A binder at this site has to cover exposed aromatic and aliphatic side chains while also accommodating the acidic and amide groups among them. The target is a thioredoxin domain-containing protein from Microbotryum, possibly a single domain of it, and the binder is a nanobody. All structures and binding outcomes here are computed rather than measured.

Target sequence: MPLVFPSFSVQSPDQVLSQVPEATSSASPFFLTFFASIDPNTGESWCIDCRKAQPVIDQHVPEANSALVFVGDRSEWKSSPLREAFGISRIPTIVKLTSKPSATSVSDSTSSHLVESDILDQAKLKKFLNLE

Starting nanobody: QVQLQESGGGLVQAGGSLRLSCAASGTSSIFSMMGWYRQAPGKQREWVAGIVGGVNTDYADFVKGRFTISRDNAKNTVFLQMNSLKPEDTAVYYCNRRHIFGPKGEGPWGKGTQVTVSS

Folding the sequences together gives this model.
Amino acid sequence: MPLVFPSFSVQSPDQVLSQVPEATSSASPFFLTFFASIDPNTGESWCIDCRKAQPVIDQHVPEANSALVFVGDRSEWKSSPLREAFGISRIPTIVKLTSKPSATSVSDSTSSHLVESDILDQAKLKKFLNLE
Amino acid sequence: QVQLQESGGGLVQAGGSLRLSCAASGTSSIFSMMGWYRQAPGKQREWVAGIVGGVNTDYADFVKGRFTISRDNAKNTVFLQMNSLKPEDTAVYYCNRRHIFGPKGEGPWGKGTQVTVSS
């Protein structure tokens, strides 16, 4: 029997921010992983950079204290409000938050980013995730 | 190896509600999808609902609007809230953990939890 690939809805900036715990701090950061959505025809992420980063993200980004954020298909991503709200222009991107934002966007002082090929560097990734 | 245990099934009248639980152990990634499946006698096992990476959810059309999947990350437990139950929902319900980008094979299945909806 052919498998049906799940199609997960794109979250709005407010929905994403709602996942960030109030207790988020520099000592207990929260990570948002922005990732290209599943292509319903292949069952894989539509973005090759996301597919390349997948094994490293899979191995090191903990499910606790983080959220996966699908950015939609190519058309949805091109016009996505997530870009401005989280300061992202490329995927995959991991955003580290050191506090829960009070507005619908993150600030440079409470967030940092790890983008594309830097995610593939396991030493950079582990350091970014506070895993050494 | 991940170990999953289903519970919460029972007998309920049509229109009623049940809440199934799936306790999981072991490590997982943000790409782990916890899924609910069901199998009625003489029928093929079918996917019901899935949740991945926090709150990303999806549902089979035949349960959309009636069932809600959720997760308690602190306890590593996944729930299936089943409302407006119909006799057609009668089945053994199974949970399983799968990588959303991994093989789509059949895993070993546990005993599941029986849901029986009387007319």
């Amino acid at each position: 029997m052919p498998l049906v690939f799940p199609s997960f809805s794109v979250q709005s900036p407010d929905q994403v921010l709602s996942q960030v715990p109030e207790a988020t701090s520099s000592a207990s950061p929260f990570f948002l992983t922005f990732f290209a959505s599943i292509d319903p025809n292949t069952g894989e992420s539509w973005c090759i950079d996301c597919r390349k980063a997948q094994p490293v993200i899979d191995q090191h980004v903990p499910e606790a204290n983080s959220a996966l954020v699908f950015v939609g298909d190519r058309s949805e991503w091109k016009s996505s409000p997530l870009r401005e709200a989280f300061g992202i222009s490329r995927i995959p991107t991991i955003v580290k938050l050191t506090s829960k934002p009070s507005a619908t966007s993150v600030s440079d002082s409470t967030s940092s980013h790890l983008v594309e090929s830097d995610i593939l560097d396991q030493a950079k990734l582990k350091k970014f995730l506070n895993l050494e | 190896q991940v170990q999953l245990q289903e519970s919460g099934g029972g007998l309920v009248q049509a229109g009623g509600s049940l809440r199934l639980s799936c306790a999981a152990s072991g490590t997982s990634s943000i790409f782990s999808m916890m899924g609910w499946y069901r199998q009625a006698p003489g029928k093929q096992r079918e996917w019901v609902a899935g949740i991945v990476g926090g709150v990303n959810t999806d549902y089979a059309d035949f349960v959309k609007g009636r069932f809600t999947i959720s997760r308690d990350n602190a306890k590593n437990t996944v729930f299936l809230q089943m409302n407006s139950l119909k006799p057609e929902d009668t089945a053994v319900y199974y949970c399983n953990r799968r990588h959303i980008f991994g093989p789509k094979g059949e895993g070993p299945w546990g005993k599941g939890t029986q849901v029986t909806v009387s007319s």

Numbering runs sequentially along each chain and follows no antibody scheme.

## Variant 1: G105P

G105P replaces a CDR3 glycine that has no lasting contact with the target. The substitution is predicted to make the nanobody bind better, and it is carried forward. Pro105 makes no lasting contact either. Elsewhere, binder Ile30 gains a backbone hydrogen bond with target Val61, and binder Lys104 leaves target Leu3. Proline restricts the backbone, so it may help by stiffening the loop.

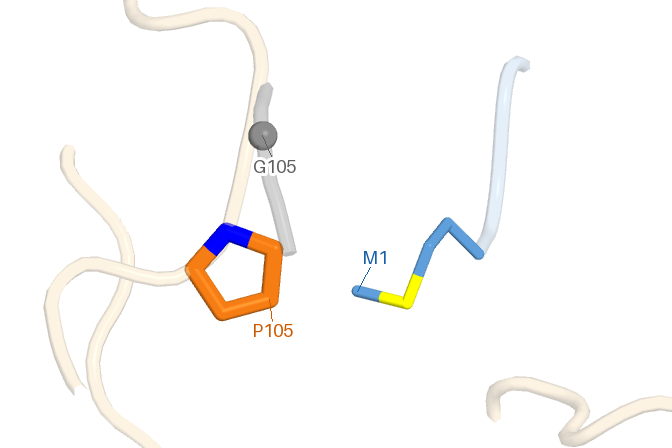
G105P near target Met1, with the old binder overlaid on the new pose, the old residue in gray, the new in orange and the target in blue. Throughout, dashed lines are the polar contacts of just the one model drawn; some don't hold up in repeat predictions, and the text doesn't count them.

## Variant 2: I30N

In CDR1, I30N replaces an isoleucine that lies against target Thr33, Ile57, Val61 and Leu68. Under this substitution, predicted affinity hardly moves, and the running best stays. Asn30 hydrogen-bonds to target Ser66 and the Val61 backbone and rests against Glu63. These polar contacts may offset the lost hydrophobic ones.

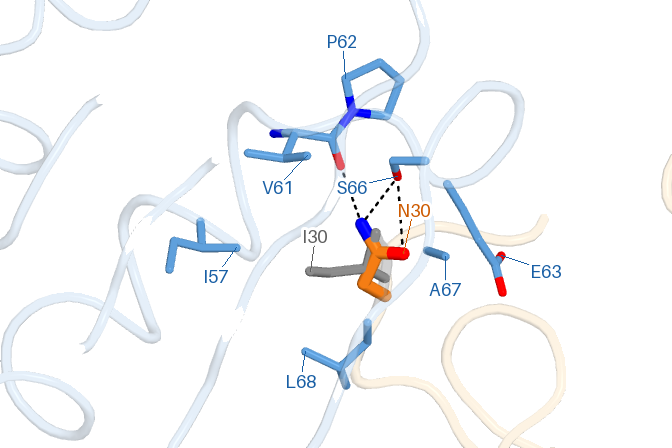
I30N with target Ile57, Val61, Glu63, Ser66 and Leu68.

## Variant 3: G53F

G53F adds a ring to CDR2, where the glycine shares a backbone hydrogen bond with target Leu68. After the change, the binder is expected to bind more loosely, so Gly53 stays. Phe53 touches target Glu63, Ser66 and Ala67, but the backbone bond is gone. The ring may be too bulky for the loop to sit close to this strand.

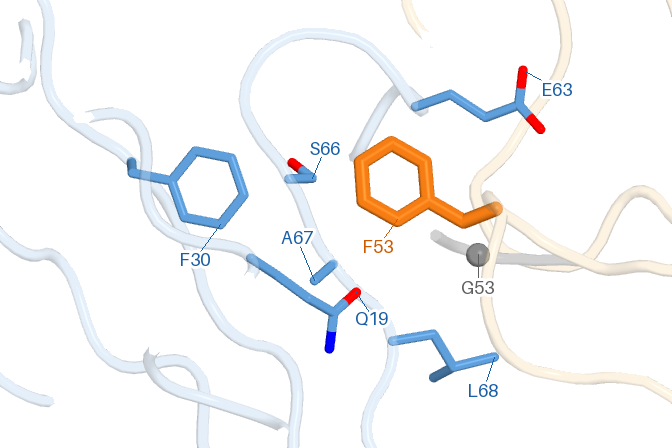
G53F with target Glu63, Ser66, Ala67 and Leu68.

## Variant 4: H99N and I100V

H99N and I100V shrink neighboring CDR3 residues. His99 touches and hydrogen-bonds to target Asp58, while Ile100 lies against target Phe70. The pair is predicted to improve binding, and both join the running best. Asn99 keeps the hydrogen bond, Val100 meets target Phe8, and binder Phe101 now reaches target Phe70. Smaller side chains may let the loop settle better, though this variant cannot separate their effects.

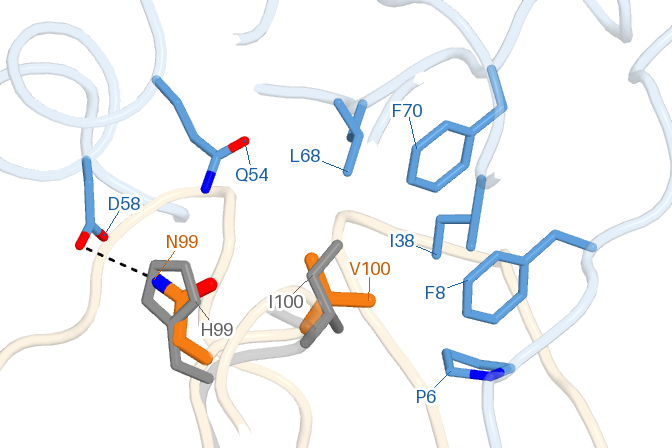
H99N and I100V with target Phe8, Gln54, Asp58 and Phe70.

## Variant 5: V100I

V100I restores isoleucine where valine contacts target Phe8, leaving binder Asn99 in place. Computed affinity stays about level, and Val100 is retained. Ile100 only grazes target Pro6, Phe8, Leu68 and Phe70, and binder Phe101 loses target Phe70. Because the reversal costs little, H99N probably accounts for most of the preceding gain.

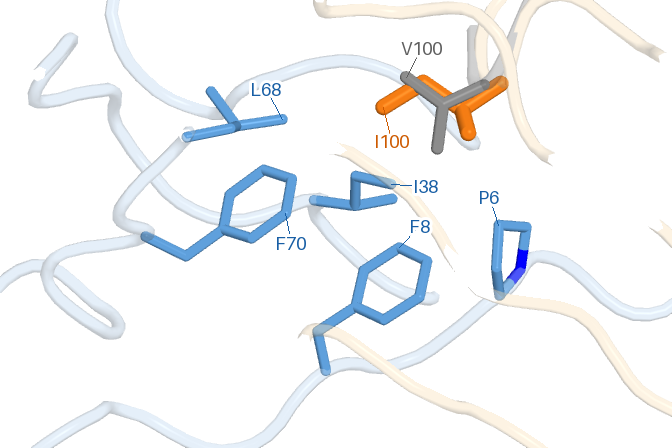
V100I with target Pro6, Phe8, Leu68 and Phe70.

## Variant 6: V100Y

V100Y swaps the same valine, next to target Phe8, for a large aromatic residue. The binder is then predicted to bind more loosely, and the variant is dropped. Tyr100 reaches target Phe5, Pro6, Phe8, Ile38 and Phe70. However, binder Asp58 loses its hydrogen bond to the target Ser7 backbone, and binder Phe101 loses target Phe70. The ring seems to gain its contacts at other residues' expense.

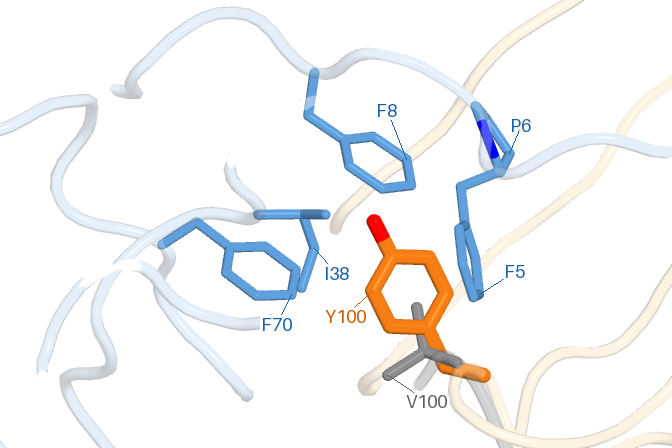
V100Y with target Phe5, Pro6, Phe8, Ile38 and Phe70.

## Variant 7: D58M

D58M replaces the binder's own Asp58, in CDR2, which hydrogen-bonds to the target Ser7 backbone and touches Ser7 and Phe8. The prediction is that this makes it bind worse, so aspartate stays. Met58 contacts only target Pro6. Its nonpolar side chain does not replace the hydrogen bond, a plausible cause along with the lost Phe8 contact.

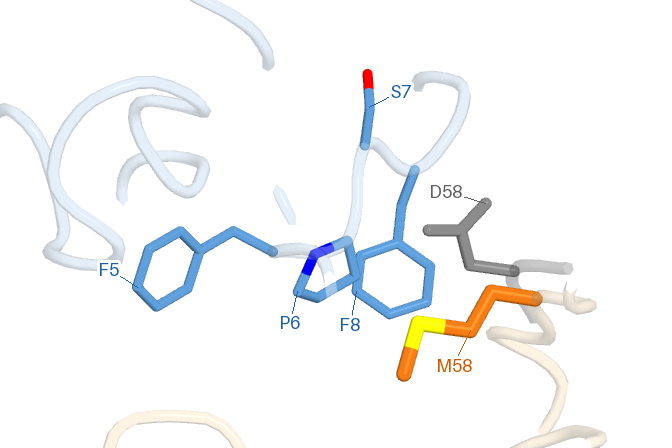
D58M with target Phe5, Pro6, Ser7 and Phe8.

## Variant 8: F101M

F101M removes a CDR3 ring that sits among target Phe35, Ile38, Ser45, Gln54 and Phe70. Modelled affinity moves downward, and Phe101 is kept. Met101 still touches target Phe35, Ile38 and Gln54 but misses Ser45 and Phe70. A flexible chain probably fills this space less well than a flat ring.

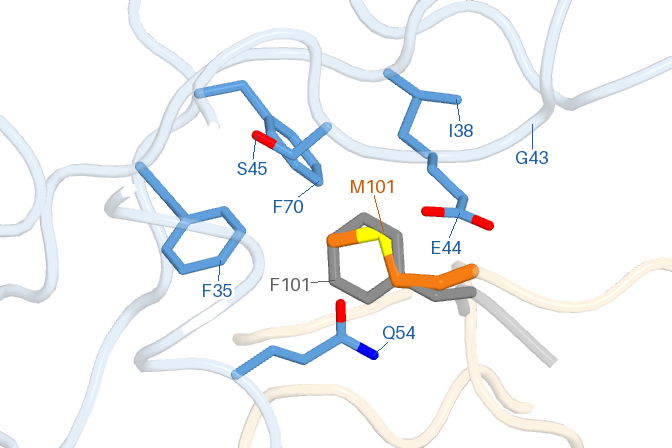
F101M with target Phe35, Ile38, Ser45, Gln54 and Phe70.

## Variant 9: V100S

V100S puts a small polar residue where valine meets target Phe8. After this substitution, looser binding is expected, and the running best is unchanged. Ser100 merely brushes target Ile38, and binder Gly53 loses its backbone bond to target Leu68. Serine likely offers too little nonpolar surface for this patch.

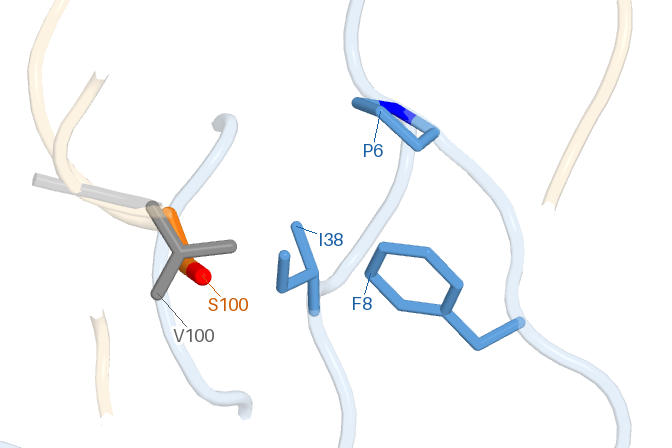
V100S with target Pro6, Phe8 and Ile38.

## Variant 10: S28H and S29N

S28H and S29N alter CDR1, where Ser28 makes backbone and side-chain hydrogen bonds with target Glu63, and Ser29 hydrogen-bonds to target Asp58. Together they make little difference to predicted binding, and neither is kept. His28 retains the backbone bond and leans on Glu63, while Asn29 bonds to both the side chain and backbone of target Asp58. The same partners remain engaged, which may explain the similar result.

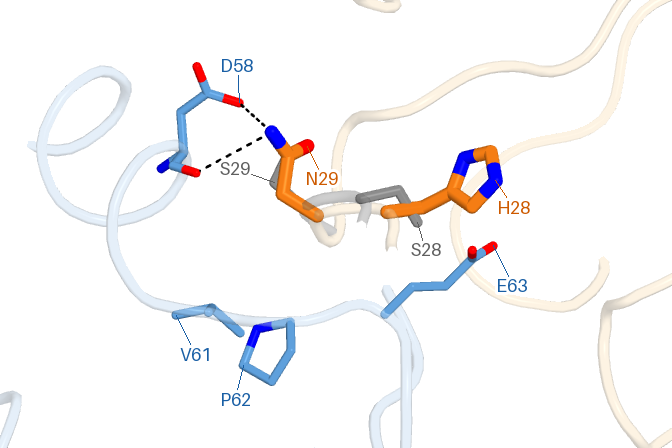
S28H and S29N with target Asp58, Val61, Pro62 and Glu63.

## Variant 11: S28H and D58T

Here S28H accompanies D58T, changing the serine bonded to target Glu63 and the aspartate that contacts target Ser7 and Phe8. Under the pair, computed affinity is about unchanged, so the running best stands. His28 keeps only the backbone bond, and binder Arg97 gains a salt bridge to target Glu63. Thr58 preserves both the Ser7 backbone bond and the Phe8 contact, suggesting that these matter more than a negative charge.

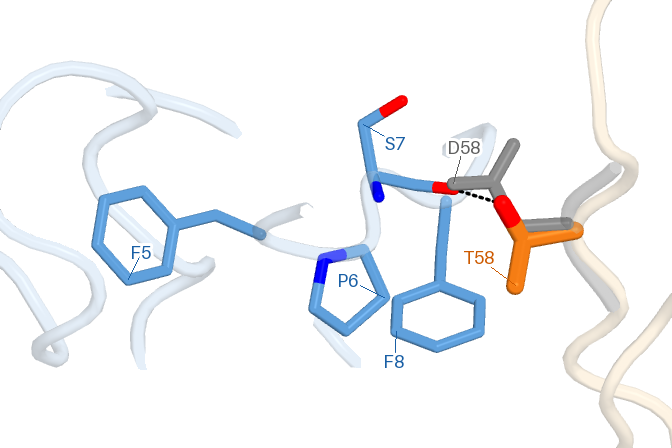
D58T with target Phe5, Pro6, Ser7 and Phe8.

## Variant 12: F101Y

F101Y adds a hydroxyl to the ring lodged among target Phe35, Ile38, Ser45, Gln54 and Phe70. Afterward the binder is predicted to hold less tightly, and the substitution is set aside. Tyr101 touches target Glu44 but, like methionine, loses Ser45 and Phe70. Making room for the hydroxyl may displace the ring.

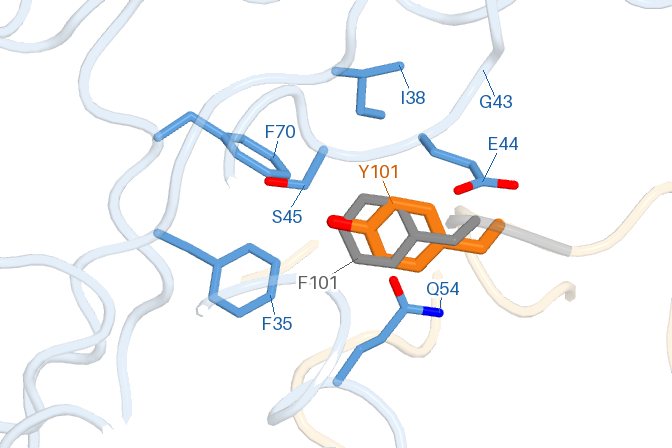
F101Y with target Phe35, Ile38, Glu44, Gln54 and Phe70.

## Variant 13: F101K

F101K places a positive charge where the ring meets target Phe35, Ile38 and Phe70, among others. It is predicted to make the nanobody bind far worse and is discarded. Lys101 forms a salt bridge with target Glu44 but loses all the ring's contacts, and binder Asn56 loses its hydrogen bond to target Gln11. The ion pair apparently cannot repay the lost hydrophobic burial.

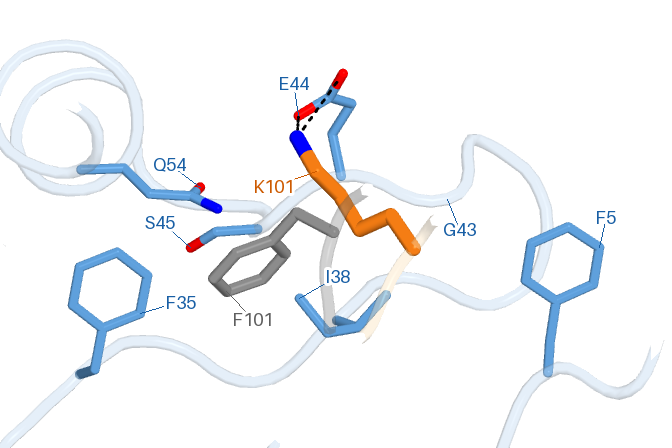
F101K with target Phe35, Ile38, Glu44, Ser45 and Gln54.

## Variant 14: G54V

G54V gives a branched side chain to a CDR2 glycine that only skims target Gln19. Predicted affinity moves upward, and this becomes the running best. Val54 rests against Gln19, while binder Met33, Val52 and Val55 gain contacts with target Phe8, Leu68 and Gln11, respectively. This broader packing seems to outweigh two losses: binder Gly53's backbone bond to target Leu68 and binder Asn56's contact with target Phe70.

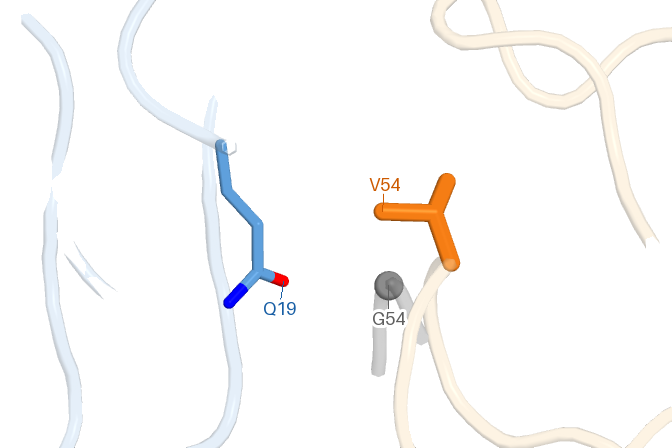
G54V with target Gln19.

## Variant 15: S29T and G53E

S29T changes the CDR1 serine bonded to target Asp58, and G53E changes a CDR2 glycine now in faint contact with target Glu63. After both, the binder is expected to bind far more loosely, and neither is adopted. The pose shifts, neither new residue holds a contact, and CDR1 loses its backbone bonds to target Val61 and Glu63. Repulsion between binder Glu53 and target Glu63 is plausible, as is crowding by threonine, but the effects cannot be separated.

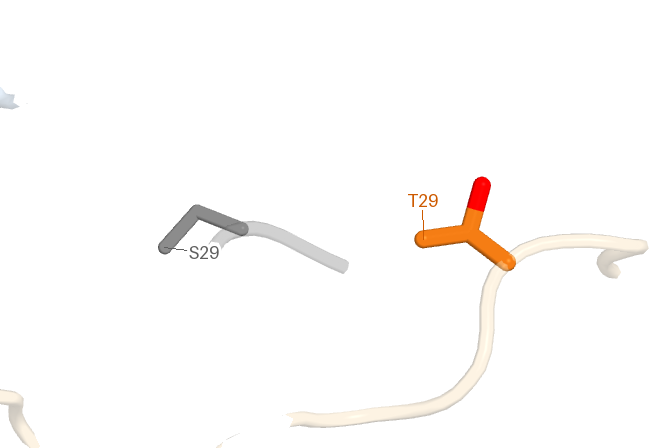
S29T with the old binder overlaid on the new pose and no target residue near enough to draw.

## What the predictions favor

The overall best design is variant 14, which carries G54V, H99N, I100V and G105P. It is predicted to bind far better than the starting nanobody, and its interface is modelled with confidence.

Final nanobody: QVQLQESGGGLVQAGGSLRLSCAASGTSSIFSMMGWYRQAPGKQREWVAGIVGVVNTDYADFVKGRFTISRDNAKNTVFLQMNSLKPEDTAVYYCNRRNVFGPKPEGPWGKGTQVTVSS

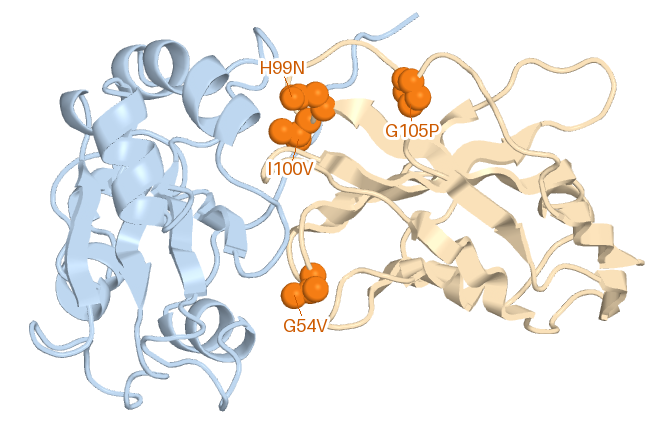
The whole final complex, with the target in pale blue, the binder in pale orange and side chains that differ from the start as orange spheres.

The predictions favor a closely fitted hydrophobic center. Binder Phe101, against target Phe35, Ile38 and Phe70, outperforms methionine, tyrosine and especially lysine. Binder position 100 suits valine or isoleucine, and position 54 prefers valine to glycine. Binder Phe31, Met33 and Val52 also cover nonpolar surface, though no variant tests them.

Around this center, the predictions favor compact hydrogen-bonding residues on the binder: asparagine at 99 for target Asp58, and aspartate or possibly threonine at 58 for the target Ser7 backbone. Binder positions 28 to 30 accept some polar replacements that keep hydrogen bonds to the target, and proline at 105 helps without lasting contact. They weigh against charge or an added hydroxyl at 101, tyrosine or serine at 100, methionine at 58, bulk at 53, and the combination of Thr29 with Glu53.